# Reading a minibinder's interface with a ketosteroid isomerase-like protein

The starting design is a 63-residue minibinder made of two helices joined by a loop. Its target is a ketosteroid isomerase-like protein from Streptomonospora, possibly a single domain of it, and the model cannot say with confidence where on that surface the binder sits. All structures and effects described here are computed predictions, and none has been checked by experiment.

Target sequence: MTESASVVESAPPKPPVRATEERTRAFLAALESKDLAQLENTLHPDATLTIPLAPSGDPEPFGRFEGKEQVLGYFRGITEIMARIEFADLRVSVTADAATSFVQAKGNFTTPDDRPYPNVYVLRADWSDGKLIAVEEYANPVTFAKHFGVPIG

Starting binder sequence: MTKRERKLKRILKLLDKIEEKFDKIEEMLENGDRDDDQIKMELRDAKILLAIFERAVEAFEKE

Predicted structure:
């Protein structure tokens, strides 16, 4: 009689947290590659995007986009405005219920006049049925204002 | 091509992008199925590109 301990090593099931992290990283990669088809596939039909921090200091959001078409339009605008999109020092955190991810990154971006636009980002992303349903985009509004010549205050 | 000529070429390329935005807005206004929110979004993007253009021209003139 062989005393073989049958150690059955099955791959652990992929936790929902890992799936949300992978979706979040794929979303950012689609922005970096300017893949509008992939960005469209990522978005929930009812997706929203909010830019809460205004250079004016107003408590009202700097931008608000409601529905997949408007949010995709915002992403299209970014891909057209930026010559290069690259997220550096990327950190992704996922909530325990796997419904929300947070992205912290530096933006290694370039505008078409070949000037660097190095902003700092925190994104909150909410996911529903594997689709991106809400984004809150926090960036330094002073950096934005200085680069684009927008009044501060 | 000189450094100055390369910078001017990039500024002119940026102007082309601004023109493309206005052409798109004009096309949207000509469609019977226009969407005011989409037009406002394209105008916002055009204003951003125009701001970049103005900053680039200012830098070019100071050289």
């Amino acid at each position: 009689m062989t005393e073989s301990a049958s150690v059955v090593e099955s791959a652990p099931p992929k936790p929902p947290v890992r799936a949300t992290e992978e979706r979040t990283r794929a979303f950012l990669a689609a922005l970096e590659s300017k893949d509008l088809a992939q960005l469209e596939n990522t978005l929930h039909p009812d997706a929203t995007l909010t830019i809460p921090l205004a250079p004016s200091g107003d408590p009202e959001p700097f931008g608000r986009f409601e529905g997949k078409e408007q949010v995709l339009g915002y992403f299209r605008g970014i891909t057209e405005i930026m010559a290069r999109i690259e997220f550096a020092d990327l950190r992704v955190s996922v909530t325990a219920d796997a419904a929300t991810s947070f992205v912290q990154a530096k933006g290694n971006f370039t505008t078409p006049d070949d000037r660097p636009y190095p902003n700092v980002y925190v994104l909150r992303a909410d996911w529903s049925d594997g689709k991106l349903i809400a984004v809150e985009e926090y960036a330094n509004p002073v950096t934005f204002a200085k680069h684009f010549g927008v009044p501060i205050g | 091509m000189t450094k100055r000529e390369r910078k001017l070429k990039r500024i002119l390329k940026l102007l082309d992008k601004i023109e493309e935005k206005f052409d798109k807005i004009e096309e949207m206004l000509e469609n019977g199925d226009r969407d005011d929110d989409q037009i406002k979004m394209e105008l916002r993007d055009a204003k951003i590109l125009l701001a970049i253009f103005e900053r680039a021209v200012e830098a070019f003139e100071k050289e």

Mutations are always in the binder. Each mutant is built from and compared with the reference, the best design so far.

## The binder's two helices

With R10Q, in helix 1, predicted affinity stays about the same. Glutamine removes a positive charge while keeping the side chain polar, but neither version has a reliable placement on the target. The starting design remains the reference.

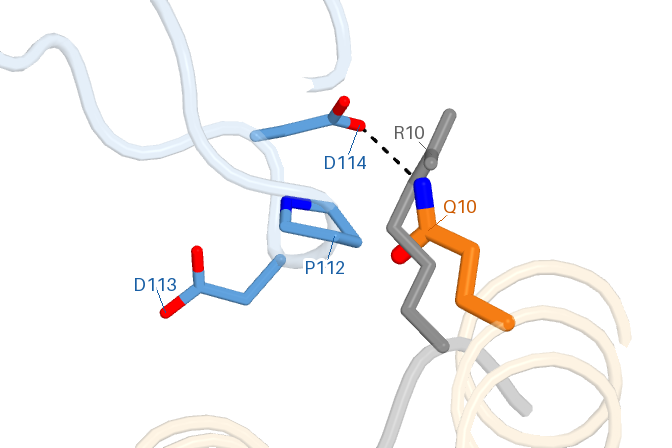
R10Q near target P112, D113 and D114, with the old side chain in gray, the new one in orange and target residues in blue. Here and below, any dashes link polar atoms that lie close in one sampled model; the text counts only contacts that most of the models share.

I52W, in helix 2, is predicted to bind more weakly. Tryptophan offers more hydrophobic surface than isoleucine and demands more room. The binder's position is still uncertain, so no particular clash can be blamed.

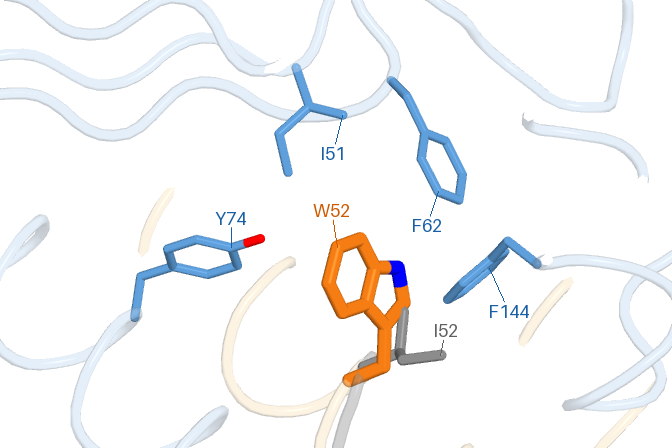
I52W with target I51, F62, Y74 and F144, the old binder laid onto the new pose.

When L14N in helix 1 joins R44N and R55Q in helix 2, computed binding goes down. A hydrophobic side chain and two positive ones all become neutral amides. There is no dependable interface to inspect, and their effects cannot be separated.

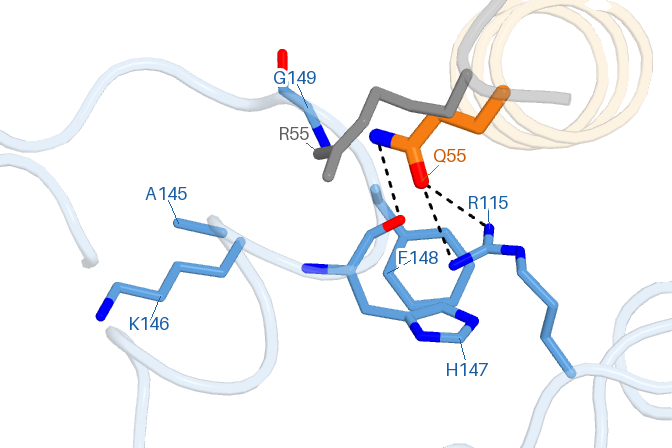
R55Q with target R115, A145, K146, H147, F148 and G149.

R55W alone is expected to hurt. It exchanges a flexible, charged hydrogen-bond donor for a rigid aromatic group. The result suggests that arginine suits this position better, though the unsettled pose cannot show why.

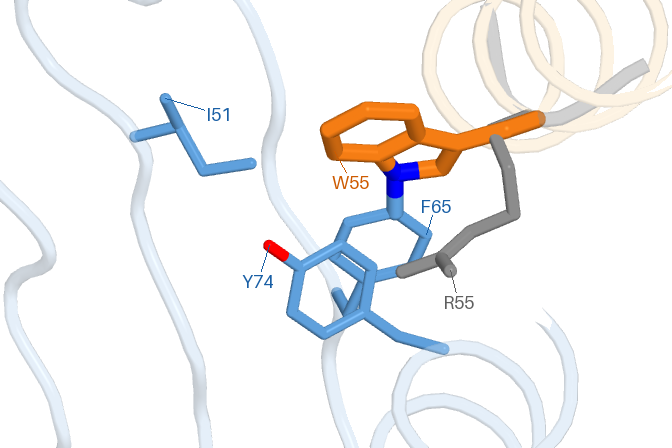
R55W with target I51, F65 and Y74, the old binder laid onto the new pose.

For R10K, K17Y and K21R, all in helix 1, predicted affinity falls. Two mutations keep their positive charge, while the third replaces a charge with an aromatic ring. The binder again finds no definite site, leaving the cause open.

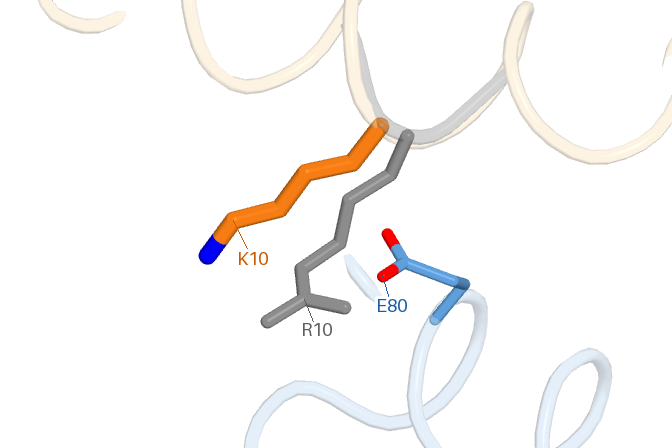
R10K with target E80, the old binder laid onto the new pose.

Combining K17L, K21E and L49I leaves computed binding essentially unchanged. Helix 1 becomes less positive and helix 2 gains a β-branched side chain, yet the placement remains unresolved. None of the mutations so far is kept.

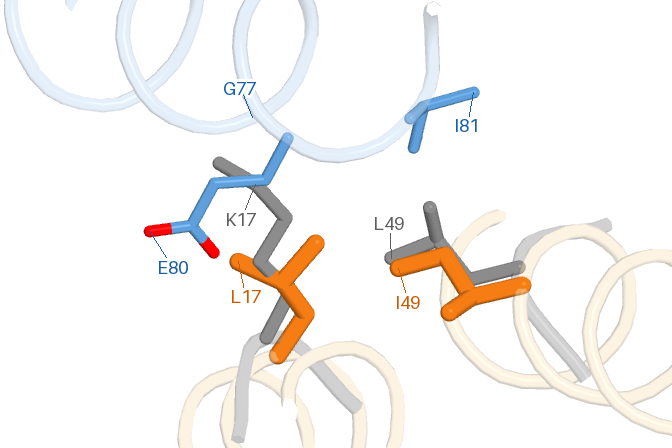
K17L and L49I with target G77, E80 and I81, the old binder laid onto the new pose.

## Along helix 2

With Q38L, near the start of helix 2, predicted affinity rises sharply. The binder now adopts a confident pose, with L38 resting against Q70 in a target helix. Glutamine has a polar tip but a hydrocarbon stem, and leucine can plausibly cover that stem without burying a polar group of its own. Leucine also favors helical structure, which may contribute. This mutant becomes the reference.

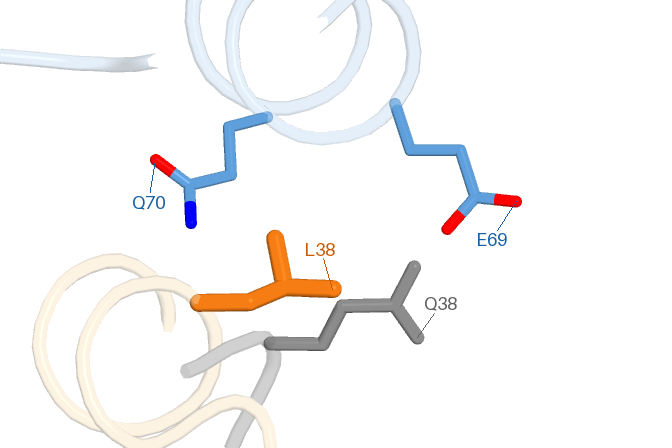
Q38L with target E69 and Q70.

E54A, farther along helix 2, is predicted to bind much more weakly. Neither glutamate nor alanine makes a lasting contact with the target here, so direct contacts do not explain the loss.

Elsewhere, binder R55 loses its hydrogen bond to target T111 and its salt bridge to D113. Binder M41 takes over from D35 in packing against target Q70, and binder A56 settles against target D113. E54 may help hold the helix or its neighbor R55 in position, and it stays.

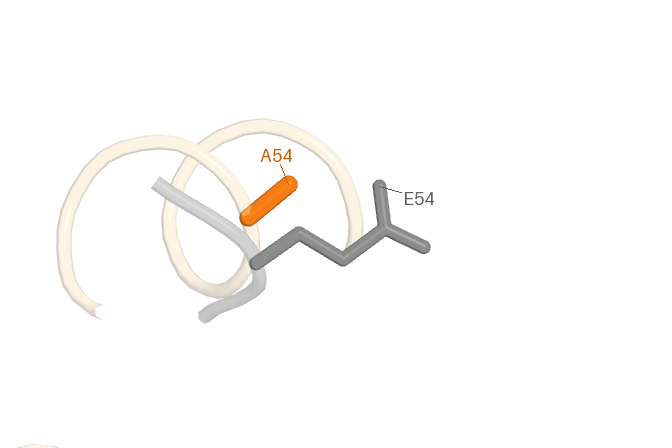
E54A, with no target residue close enough to be drawn.

Together, D35E in the loop and D45H and R55D in helix 2 send computed binding far down. Binder E35 keeps the hydrogen bond to target Q70 but no longer lies snugly against it. Binder H45 reaches target G77 as well as I81.

The largest chemical change is at position 55. Arginine hydrogen-bonds to target T111 and to both the side chain and backbone of H147, and forms a salt bridge with D113, despite sitting near the positive R115. Aspartate pairs with R115 but gives up those other bonds. That trade is a likely cost, although this mutant does not isolate it.

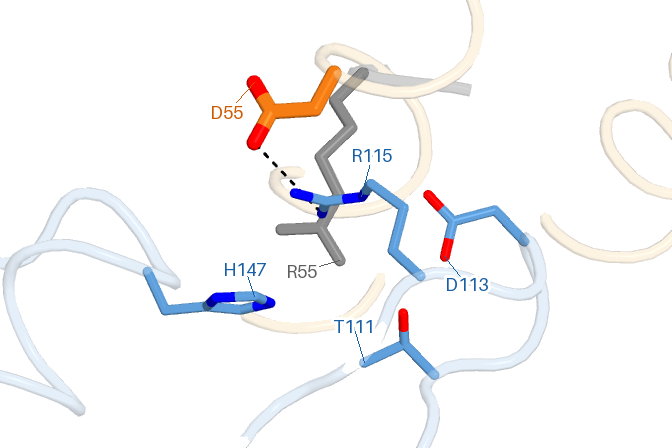
R55D with target T111, D113, R115 and H147.

R44H, L49F and I52L, all in helix 2, bring a large decrease in predicted affinity, and the pose becomes uncertain. In the reference, binder R44 only grazes target F62, G63 and F65, while binder L49 leans on target I81. Binder I52 nestles among target T111, P112, D113 and F148. Leucine has the same volume as isoleucine but branches differently, which could matter in such a niche, though the other mutations may also be responsible.

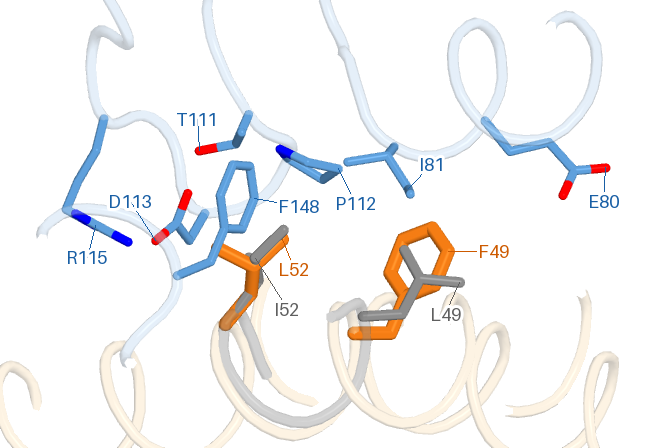
I52L and L49F with target E80, I81, T111, P112, D113, R115 and F148.

The combination of R10E, R55L and A56V is expected to hurt greatly. It too leaves the binder without a reliable placement. Reversing the charge at binder position 10 turns a salt bridge with target D114 into a potential repulsion, and leucine cannot make the polar bonds of R55. Valine adds bulk where binder A56 only brushes target D113. Losing both arginines beside this acidic patch is a plausible explanation.

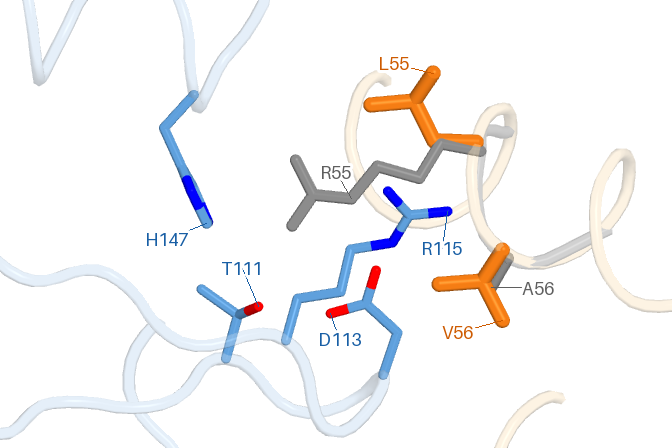
R55L and A56V with target T111, D113, R115 and H147, the mutant laid onto the earlier design's pose.

## Facing the target helix from E69 to I81

With L49F on its own, predicted affinity decreases. The ring keeps leucine's contact with target I81 and extends to E80, while binder M41 replaces D35 against target Q70. Touching more of the target is not necessarily useful: the ring may crowd the charged E80 or nudge the binder out of position. The loss is smaller than when R44H and I52L accompany it.

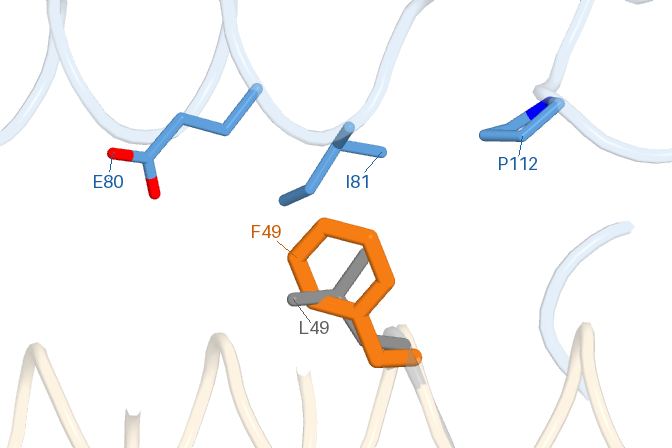
L49F with target E80, I81 and P112.

For D16E and K24R in helix 1 with D45F in helix 2, predicted affinity increases. Binder position 16 stays clear of the target, R24 comes near the similarly charged target R76, and D35 loses its packing against target Q70.

At position 45, aspartate touches only target I81, whereas phenylalanine spreads across Y74, G77, I78 and I81. Glycine has no side chain, so G77 leaves a hollow among hydrophobic neighbors that should suit a ring better than a carboxylate. D45F is the likeliest source of the gain, though it is not tested alone. All three mutations enter the reference.

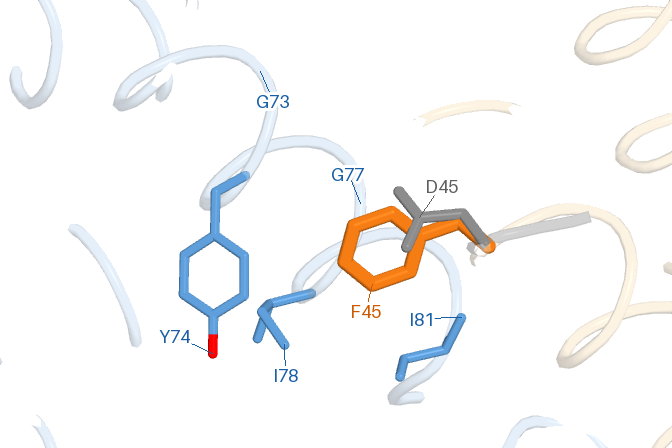
D45F with target G73, Y74, G77, I78 and I81.

R44K makes little difference to computed binding. Binder R44 only skims target F62, and lysine keeps the charge while losing that touch. Binder E42 also ceases to sit close to target E80. The light contact with F62 seems to contribute little, and the reference keeps R44.

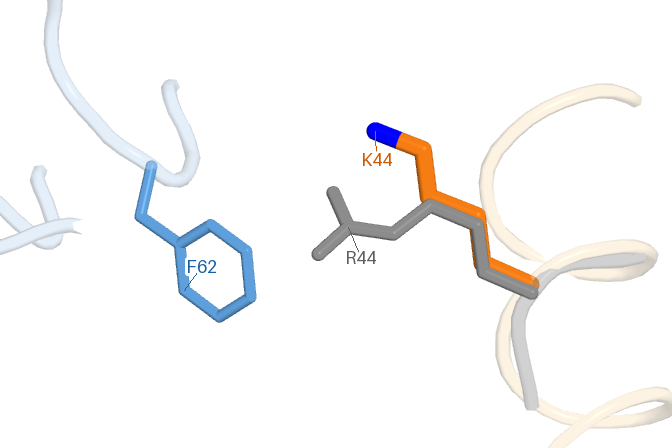
R44K with target F62.

The helix 2 mutant E42Y is predicted to bind more weakly. Binder E42 lies near target E80, so removing its charge might look helpful, but tyrosine finds no steady partner and binder E20 now approaches E80 instead. The repulsion may simply have moved. Binder R44 gains a hydrogen bond to the backbone of target F62 and binder I48 meets target F144, without making up the loss.

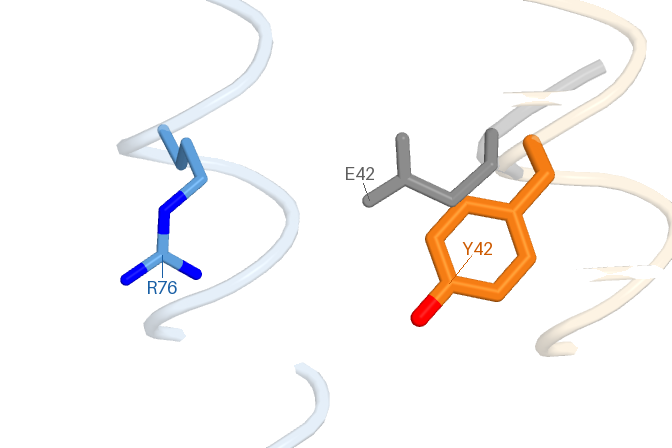
E42Y with target R76.

With D35A, L38N and M41F, predicted affinity falls steeply. Alanine removes the loop's hydrogen bond to target Q70. Asparagine at binder position 38 touches Q70, where this reference's leucine touches E69, and restores polar character to a position where leucine does better than glutamine.

Binder M41 lies against target F65, G73 and Y74. Phenylalanine keeps F65 and Y74, leaves G73, and reaches I51, F62 and G63. Binder I48 and R55 also gain packing against target F144 and D113, respectively. These added contacts do not rescue the mutant, and the blame cannot be assigned to one mutation.

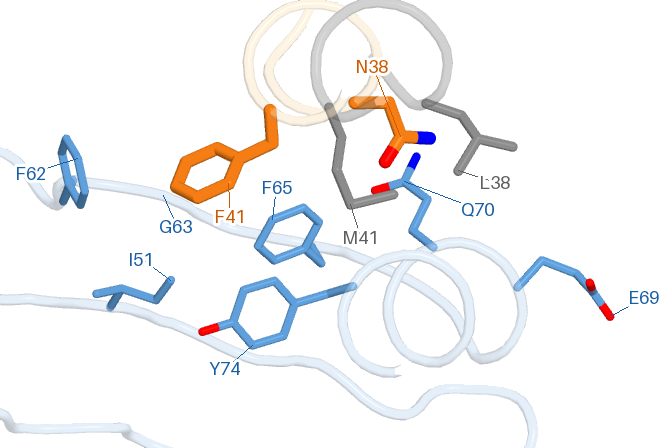
M41F and L38N with target I51, F62, G63, F65, E69, Q70 and Y74.

## The target's aromatic patch and its P112 loop

Computed binding goes up with L14I in helix 1, R34Y in the loop and M41L in helix 2. Binder I14 keeps the contact with target P112 and adds D113. Position 34 has no persistent target contact as either arginine or tyrosine. Binder L41 occupies methionine's place against target F65, G73 and Y74, and binder R44 gains a hydrogen bond to the backbone of target F62.

Leucine is less flexible than methionine and may fill the same space at a lower entropic cost, while isoleucine may fit the target loop more closely. Neither idea is tested separately, and all three mutations are carried forward.

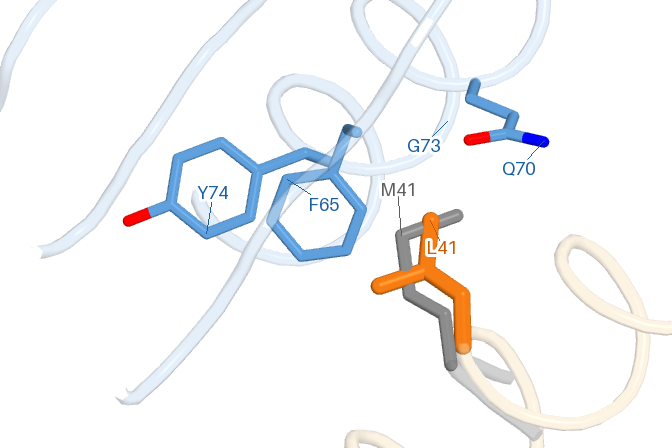
M41L with target F65, Q70, G73 and Y74.

A mutant carrying L38F, F45M and I52N is predicted to bind far more weakly, and the model can no longer place it reliably. It alters hydrophobic contacts along the length of helix 2. Binder L38, against target E69 and Q70, becomes bulkier, and binder F45 loses the ring that covers target G77. Binder I52 becomes polar beside target P112 and F148. Any of these could unseat the helix.

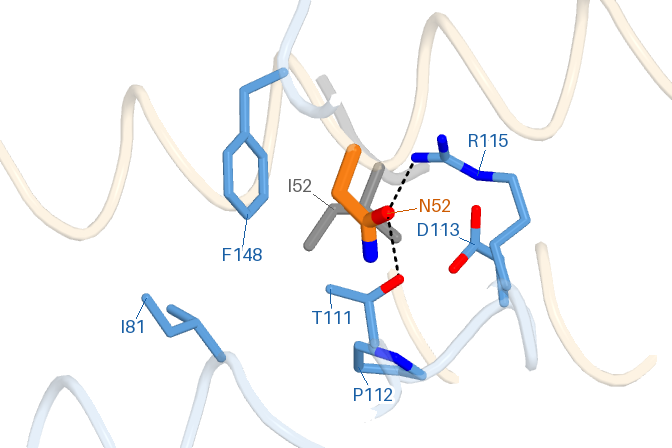
I52N with target I81, T111, P112, D113, R115 and F148.

I14W alone causes a large fall in predicted affinity. Tryptophan still touches target P112 but loses D113, and binder R10 no longer packs against target D114. The large ring probably holds helix 1 away from this loop, where a compact side chain lets it sit close. The reference keeps I14.

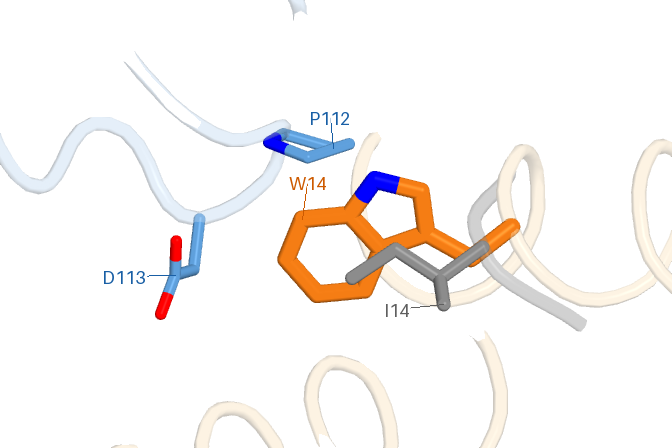
I14W with target P112 and D113.

## The whole interface

The best design overall carries L14I, D16E, K24R, R34Y, Q38L, M41L and D45F. It has a confident pose and is predicted to bind far more tightly than the start.

Final binder sequence: MTKRERKLKRILKILEKIEEKFDRIEEMLENGDYDDDLIKLELRFAKILLAIFERAVEAFEKE

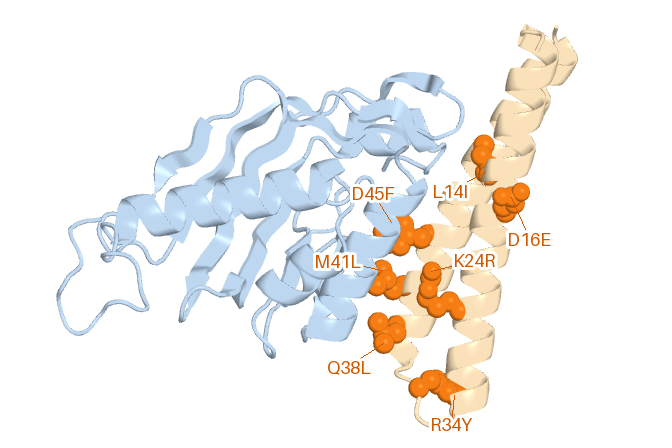
The final complex, with the target in pale blue, the binder in pale orange and side chains that differ from the start as orange spheres.

The predictions favor a hydrophobic stripe along binder helix 2. It begins with leucine at 38 against target E69 and Q70, the clearest single gain. It continues with leucine at 41 against F65, G73 and Y74, and phenylalanine at 45 over the G77 hollow, though both arrive alongside other mutations. Medium-sized aliphatic side chains complete it: binder I48 and L49 meet target I81, and binder I48 and I52 meet target F148. From helix 1, a compact I14 joins I52 against target P112 and D113.

Around that stripe, the favored design places positive side chains beside the target's acids. Binder R10 pairs with target D114, binder K21 and R24 with target E80, and binder R55 with target D113 while also bonding to T111 and H147. In the loop, binder D35 hydrogen-bonds to target Q70. Position 44 appears more forgiving, accepting lysine in the one reference where that is tried.

The predictions argue against large aromatics at binder positions 14, 49, 52 and 55, and, less directly, against polar replacements within the stripe or loss of the arginines facing D113 and D114. They also favor keeping binder E42 and E54, even though neither makes an attractive contact with the target.